User: The target is the putative HNH nuclease YajD: MLKSCTYCGRIHDKKYICPQKKEALKKRQVKKKQGVSDFFHSSAKWTRKSKAIRERDHHLCQSCLHGLDGAGIRYTRDGLGVHHIVPISEDYDLRLDDDNLITLCRECHEKAESGSITRAALQAAVEAGR
The starting binder is this nanobody: QWQLVESGGGLVQAGGSLRLSCTASGFTSRIIRMGWYRQTAGNEREWVAFISTIGVAHYADSVKGRFTISRDNAKNTVYLQMNSLKPEDTAVYYCAALTLSKLSGEVEINVYWGQGTPVTVSS

Folding the sequences together gives this model.
């Protein structure tokens, strides 16, 4: 049976606390103490938002999960990034909107940017996960 | 508990049509995709068609243009309309459901199989 850890993205026993989970908890504590630099307030907002979106999306490529790339059944936890469905250059006000953000692997991110995976399909995947 | 109930198979002459259905019930996990694989004697199962819960459909090259998969939202049922059937479409067709479940900090992805429905296409 496949079981996925939201911290490391690897499959392991649910009772096991992986090194990535331990490290994530330590880093969360250190980050709280350091605070966020005023110079990079907008990048700190993006860092927090993209982490929240990856957690919303279960650390899985949502395109692969729904088969948007035309491949068979598969999933991936490698190379994940958060993609803007409507790019910042087209509508800056949507840059932090949860409904405009989706977790994709590198391959599907490229296909989304080329238009091979449509914005309508990506929007439907975000709505299905709600 | 969970069930995948298949129907619609049988014997048909080449050029004919069949419509397979598969109804999912009793799943506690969220179904992400449903569809069909098929298997001939002595061979591995091959995927045929899948449809996701958001309605995105995919087909194996060997059936494109002849088979259509669809989903009935109210009945938790998927259909495979098989047109222009050929003798090489003869196989046991298995409904498959891909599920996603989430427990505290863990995501599970599982595949469930129906019992299979024989389809025979005679010349």
């Amino acid at each position: 049976m496949l079981k996925s850890c939201t911290y490391c993205g690897r499959i392991h026993d649910k009772k096991y606390i992986c090194p990535q989970k331990k490290e994530a908890l330590k880093k969360r504590q250190v980050k709280k103490k350091q605070g966020v630099s005023d110079f990079f307030h907008s990048s700190a907002k993006w860092t927090r938002k993209s982490k929240a979106i990856r957690e919303r999306d279960h650390h899985l490529c949502q395109s692969c999960l729904h088969g948007l790339d035309g491949a068979g059944i598969r999933y991936t936890r490698d190379g994940l990034g958060v993609h803007h469905i409507v790019p910042i250059s087209e509508d800056y006000d949507l840059r932090l909107d949860d409904d405009n953000l989706i977790t994709l692997c590198r391959e599907c991110h490229e296909k989304a940017e080329s238009g091979s995976i449509t914005r309508a399909a990506l929007q439907a995947a975000v709505e299905a996960g709600r | 508990q969970w069930q995948l109930v298949e129907s619609g198979g049988g014997l048909v002459q080449a050029g004919g049509s069949l419509r397979l259905s598969c109804t999912a019930s009793g799943f506690t996990s969220r179904i992400i995709r449903m569809g069909w694989y098929r298997q001939t004697a002595g061979n591995e199962r091959e995927w045929v068609a899948f449809i996701s819960t958001i309605g995105v459909a995919h087909y194996a090259d060997s059936v494109k243009g002849r088979f259509t998969i669809s989903r009935d939202n109210a009945k938790n049922t998927v259909y495979l309309q098989m047109n222009s059937l050929k003798p090489e479409d003869t196989a046991v067709y298995y409904c498959a459901a891909l599920t996603l479940s989430k427990l505290s900090g863990e995501v599970e992805i599982n595949v469930y199989w129906g019992q299979g429905t024989p389809v025979t296409v005679s010349s």
Where do they meet?

Advisor: The site centres on target residues C64 to Y75, a helix end and a glycine-rich loop, flanked by target H58 and L60 and a helix bearing A124, A125 and A128. All three binder CDRs take part. Numbering is sequential along each chain, not an antibody scheme. Every structure here is modelled, and every outcome is predicted rather than measured.

User: What does V56L do in CDR2?

Advisor: It outperforms the start in silico and becomes the running best. Leucine still rests against target L68. Binder I32 and R33 gain contact with target H66, and R33 with target G67, while binder I54 loses target H66 and A125. The longer side chain may help by reseating the loops.

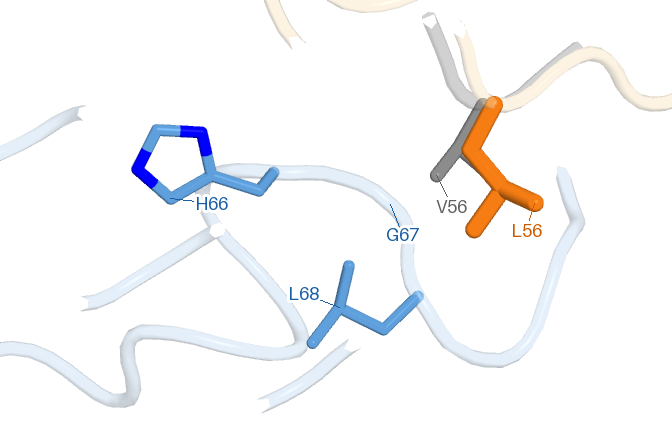
V56L, with the old side chain gray, the new one orange, and target H66, G67 and L68 blue. The close-ups each come from a single predicted structure, whose polar contacts are dashed; the text goes by what most predictions agree on, which may be fewer bonds.

User: And R33L in CDR1?

Advisor: This variant falls far below the running best. Arginine hydrogen-bonds to the target backbone at C64, L65 and G72. Leucine's side chain cannot, which may explain why no reliable binding pose emerges.

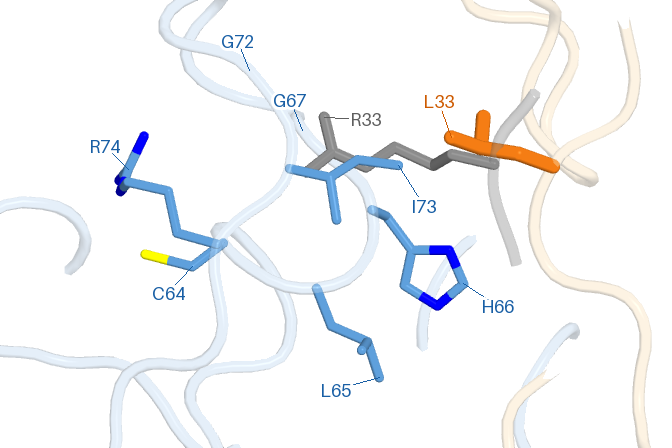
R33L beside target C64 to G67 and G72 to R74.

User: What about I32T, next door?

Advisor: It underperforms by a wide margin. Isoleucine lies against target L65 and H66, whereas with threonine the binder's placement is uncertain. A smaller, polar group probably covers that patch poorly.

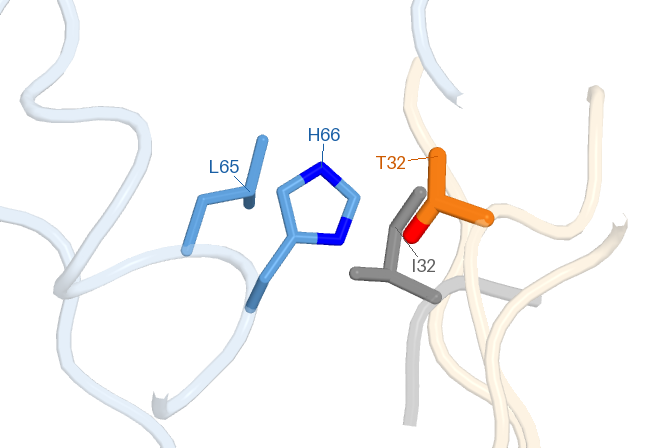
I32T with target L65 and H66.

User: How does R33A fare?

Advisor: It underperforms heavily, with no dependable complex. Alanine offers neither arginine's hydrogen bonds nor, presumably, the reach to touch target H66 and G67.

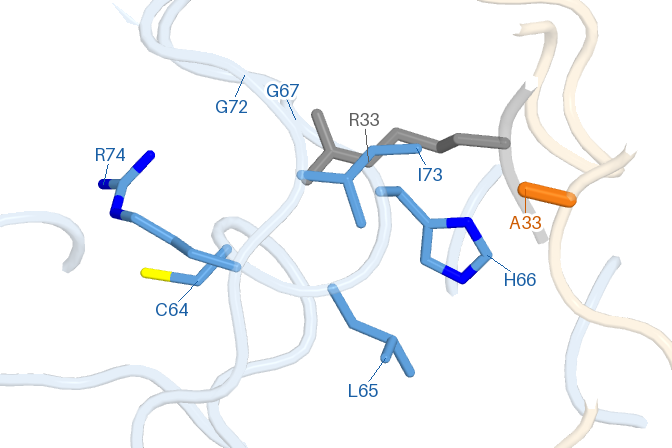
R33A near target C64 to G67 and G72 to R74.

User: What happens with I109V in CDR3?

Advisor: It strongly outperforms the running best and is carried forward. Valine keeps the contacts with target L60 and Y75. Binder L98 gains target L65, while binder R33 loses its bonds to target C64 and L65. The shorter side chain may let CDR3 settle better, though the contacts hardly explain so large a gain.

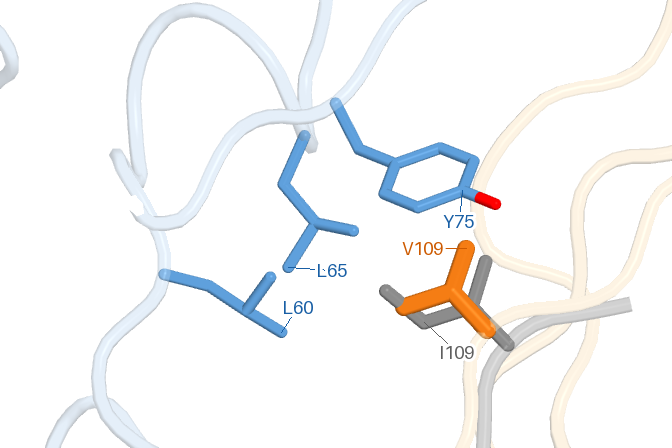
I109V with target L60, L65 and Y75.

User: And I32E in CDR1?

Advisor: The variant underperforms severely and has no convincing pose. Putting a charge where isoleucine meets target L65 and H66 is probably costly, since glutamate must shed water to be buried.

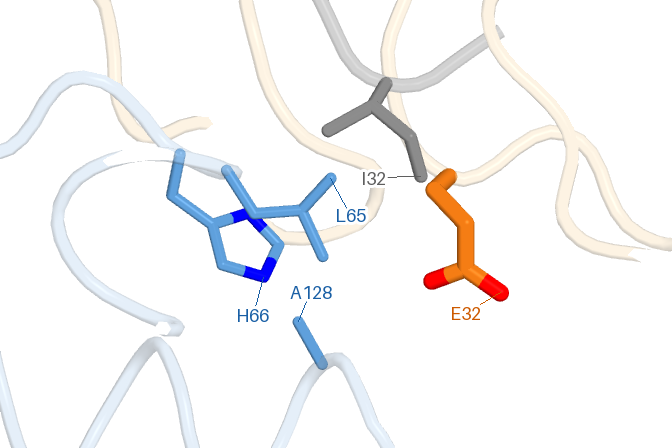
I32E near target L65, H66 and A128.

User: How about I54V in CDR2?

Advisor: It underperforms. In the running best, isoleucine spans target H66, A124, A125 and A128, but valine reaches only A124. Binder R33 regains its bond to target C64, apparently too little to offset the poorer coverage of the helix.

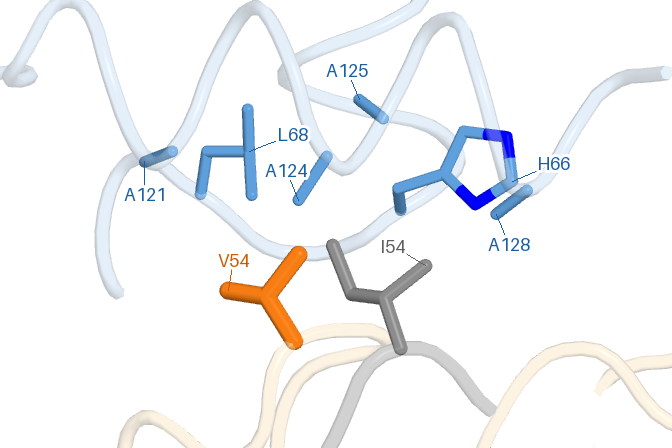
I54V with target H66, L68, A121, A124, A125 and A128.

User: What does V111Y do in CDR3?

Advisor: It underperforms by a lot. Both residues touch target I73, but with tyrosine, binder R33 and W47 lose target A71 and binder L98 loses target L65. Binder R33 bonds to target C64 and L65 again. The bulky ring may push the interface out of position.

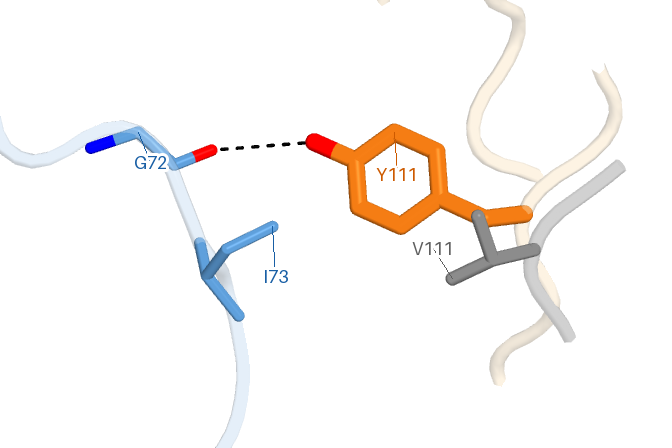
V111Y beside target G72 and I73.

User: And R33G in CDR1?

Advisor: It falls far behind, without a trustworthy pose. Arginine here touches target H66 and G67 and bonds to the target backbone at A71 and G72. Glycine removes that side chain and may also loosen the binder's loop.

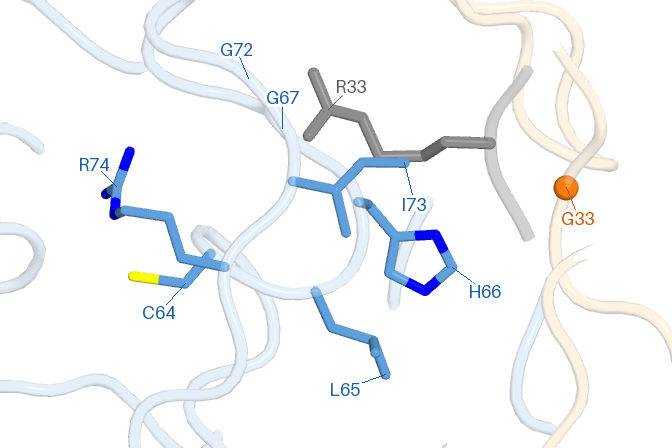
R33G with target C64 to G67 and G72 to R74.

User: How does L98V in CDR3 compare?

Advisor: It greatly underperforms. Leucine bridges target L65 and I73, while valine keeps only I73. Binder I32 also loses target H66, and binder R33 loses target G67, suggesting that leucine's reach supports its neighbours.

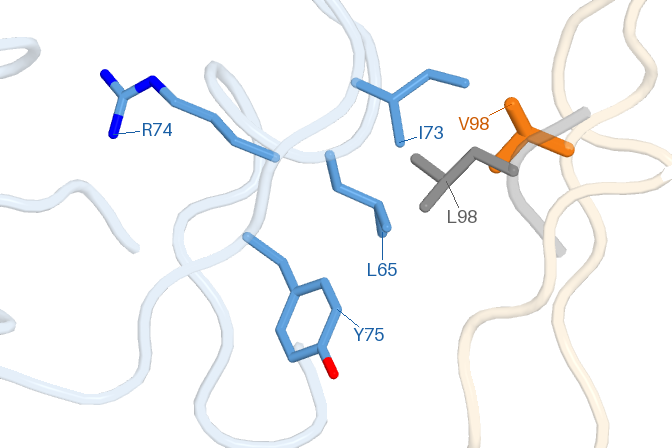
L98V with target L65, I73, R74 and Y75.

User: And L98R?

Advisor: This replacement underperforms sharply, and the binder cannot be placed with confidence. A long, charged side chain probably fits badly against the hydrophobic target L65 and I73.

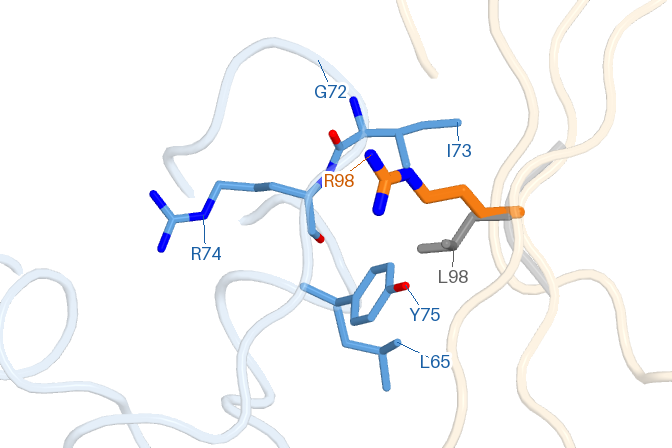
L98R laid onto the earlier design's pose, with target L65 and G72 to Y75.

User: What about F50T in CDR2?

Advisor: It outperforms the running best and is kept. Phenylalanine contacts target I73, while threonine meets both G72 and I73, although binder L98 loses target L65. Removing the ring may give the target loop room to approach.

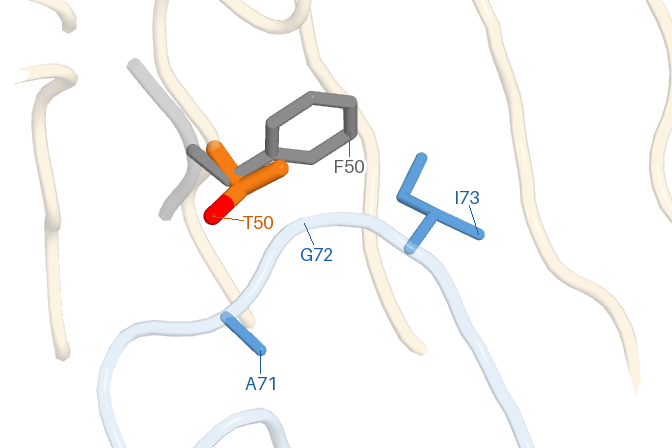
F50T beside target A71, G72 and I73.

User: What does S29A do in CDR1?

Advisor: It comes out about level, so serine stays. Neither residue makes lasting contact with the target, which fits the lack of effect.

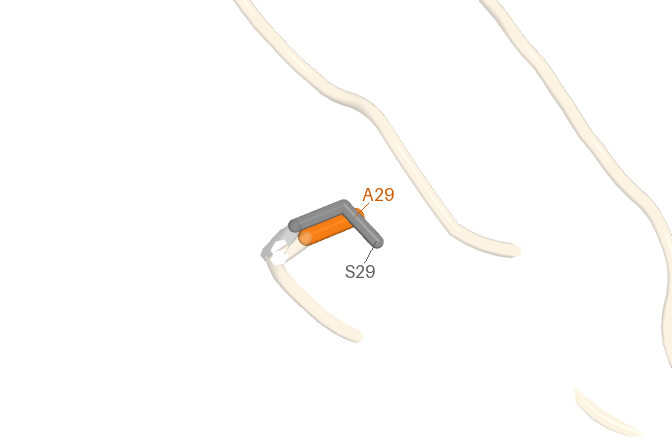
S29A, with no target residue close enough to draw.

User: And I32L in the same loop?

Advisor: It roughly matches the running best and is not retained. Leucine preserves the contacts with target L65 and H66, so a similar hydrophobic residue seems sufficient. Other shifts may cancel: binder S52 gains target G67 and binder T53 bonds to target H66, while binder W47 loses target A71 and binder H58 loses its bond to target G67.

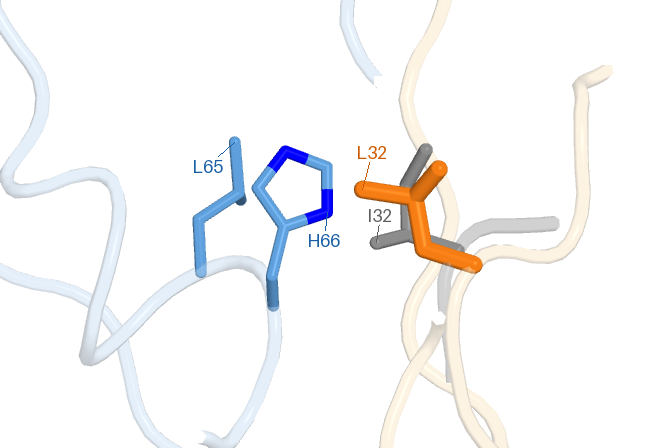
I32L with target L65 and H66.

User: How does T50V fare in CDR2?

Advisor: It performs about the same, and threonine remains. Valine touches the same target G72 and I73, and binder L98 regains target L65. Since the two side chains are similar in shape, compactness seems to matter more than the hydroxyl.

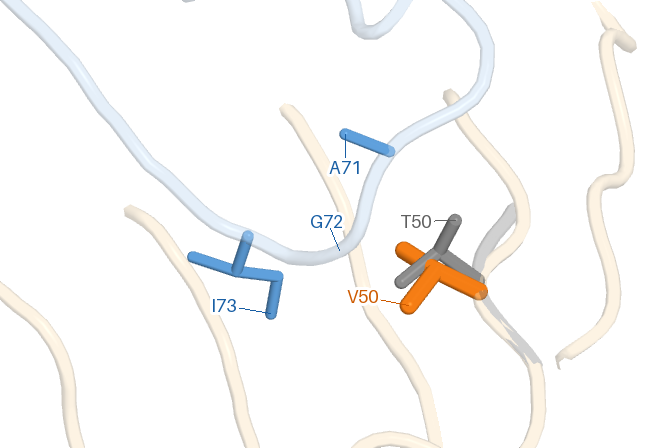
T50V near target A71, G72 and I73.

User: What does R33L do in the current running best?

Advisor: Here it outperforms in silico and is carried forward. Leucine gives up the bonds to target A71 and G72 but keeps contact with target H66, G67 and I73. Binder S52 now touches and hydrogen-bonds to target H66, and binder L56 reaches target A121.

The same replacement falls far behind without I109V and F50T, so its value depends on context. Extra room at binder position 50 may let packing substitute for hydrogen bonds, but no variant separates that from the influence of I109V.

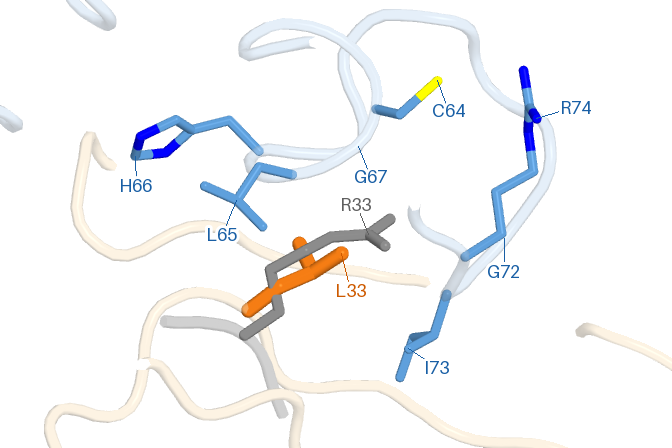
R33L among target C64 to G67 and G72 to R74.

User: And S52N in CDR2?

Advisor: The outcome is essentially unchanged, so serine stays. Asparagine hydrogen-bonds to the backbone of target H66 but lacks serine's packing against that residue, and binder L56 loses target A121. Keeping a polar link may be enough.

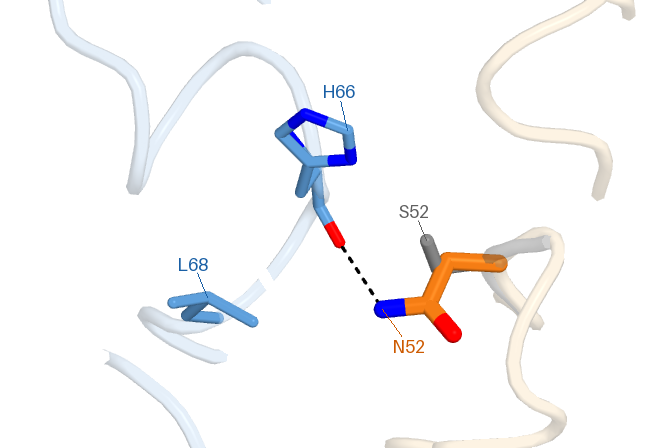
S52N with target H66 and L68.

User: What about R30L in CDR1?

Advisor: It roughly ties with the running best and is not kept. Arginine's bond to the backbone of target A128 disappears, and leucine finds no persistent contact, so that bond probably contributes little.

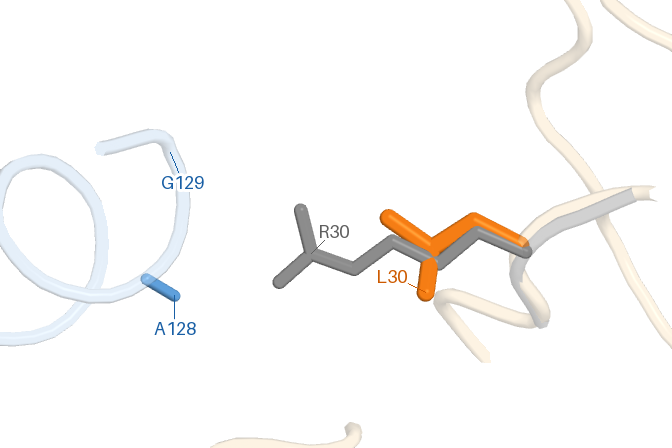
R30L near target A128 and G129.

User: Which design is best overall?

Advisor: The one combining V56L, I109V, F50T and R33L, which far outperforms the start in silico and has a confidently predicted interface. Its sequence is: QWQLVESGGGLVQAGGSLRLSCTASGFTSRIILMGWYRQTAGNEREWVATISTIGLAHYADSVKGRFTISRDNAKNTVYLQMNSLKPEDTAVYYCAALTLSKLSGEVEVNVYWGQGTPVTVSS

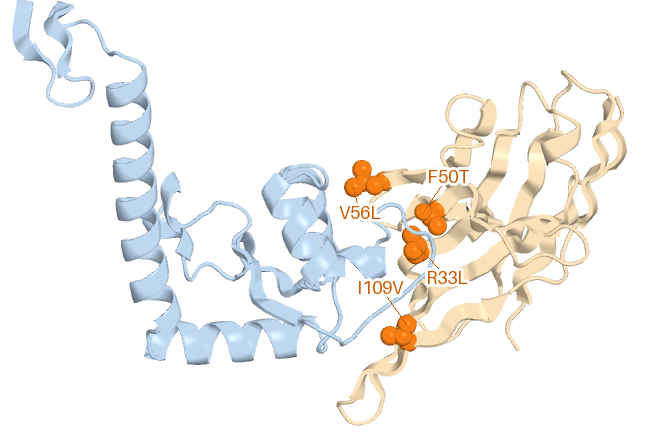
The whole final complex, with the target pale blue, the binder pale orange, and side chains that differ from the start as orange spheres.

User: What does this target want from a binder?

Advisor: The predictions favor well-fitted hydrophobic packing around target L65, H66 and I73. On the binder, that means isoleucine or leucine at 32, leucine at 98 and, with T50 and V109 present, leucine at 33. Compact residues suit binder position 50 (threonine or valine) and positions 109 and 111 (valine), while the longer I54 and L56 do better than valine.

Around this core, the modelled complex has hydrogen bonds from binder S52 to target H66, and from binder Y37, H58 and V107 to the target's loop backbone, though those three positions are untested. Binder positions 29 and 30 appear tolerant.

The predictions argue against threonine or glutamate at binder position 32, tiny residues at 33, shortening or charging 98, and aromatic bulk at 50 or 111. They also favor retesting a replacement once the rest of the interface has changed.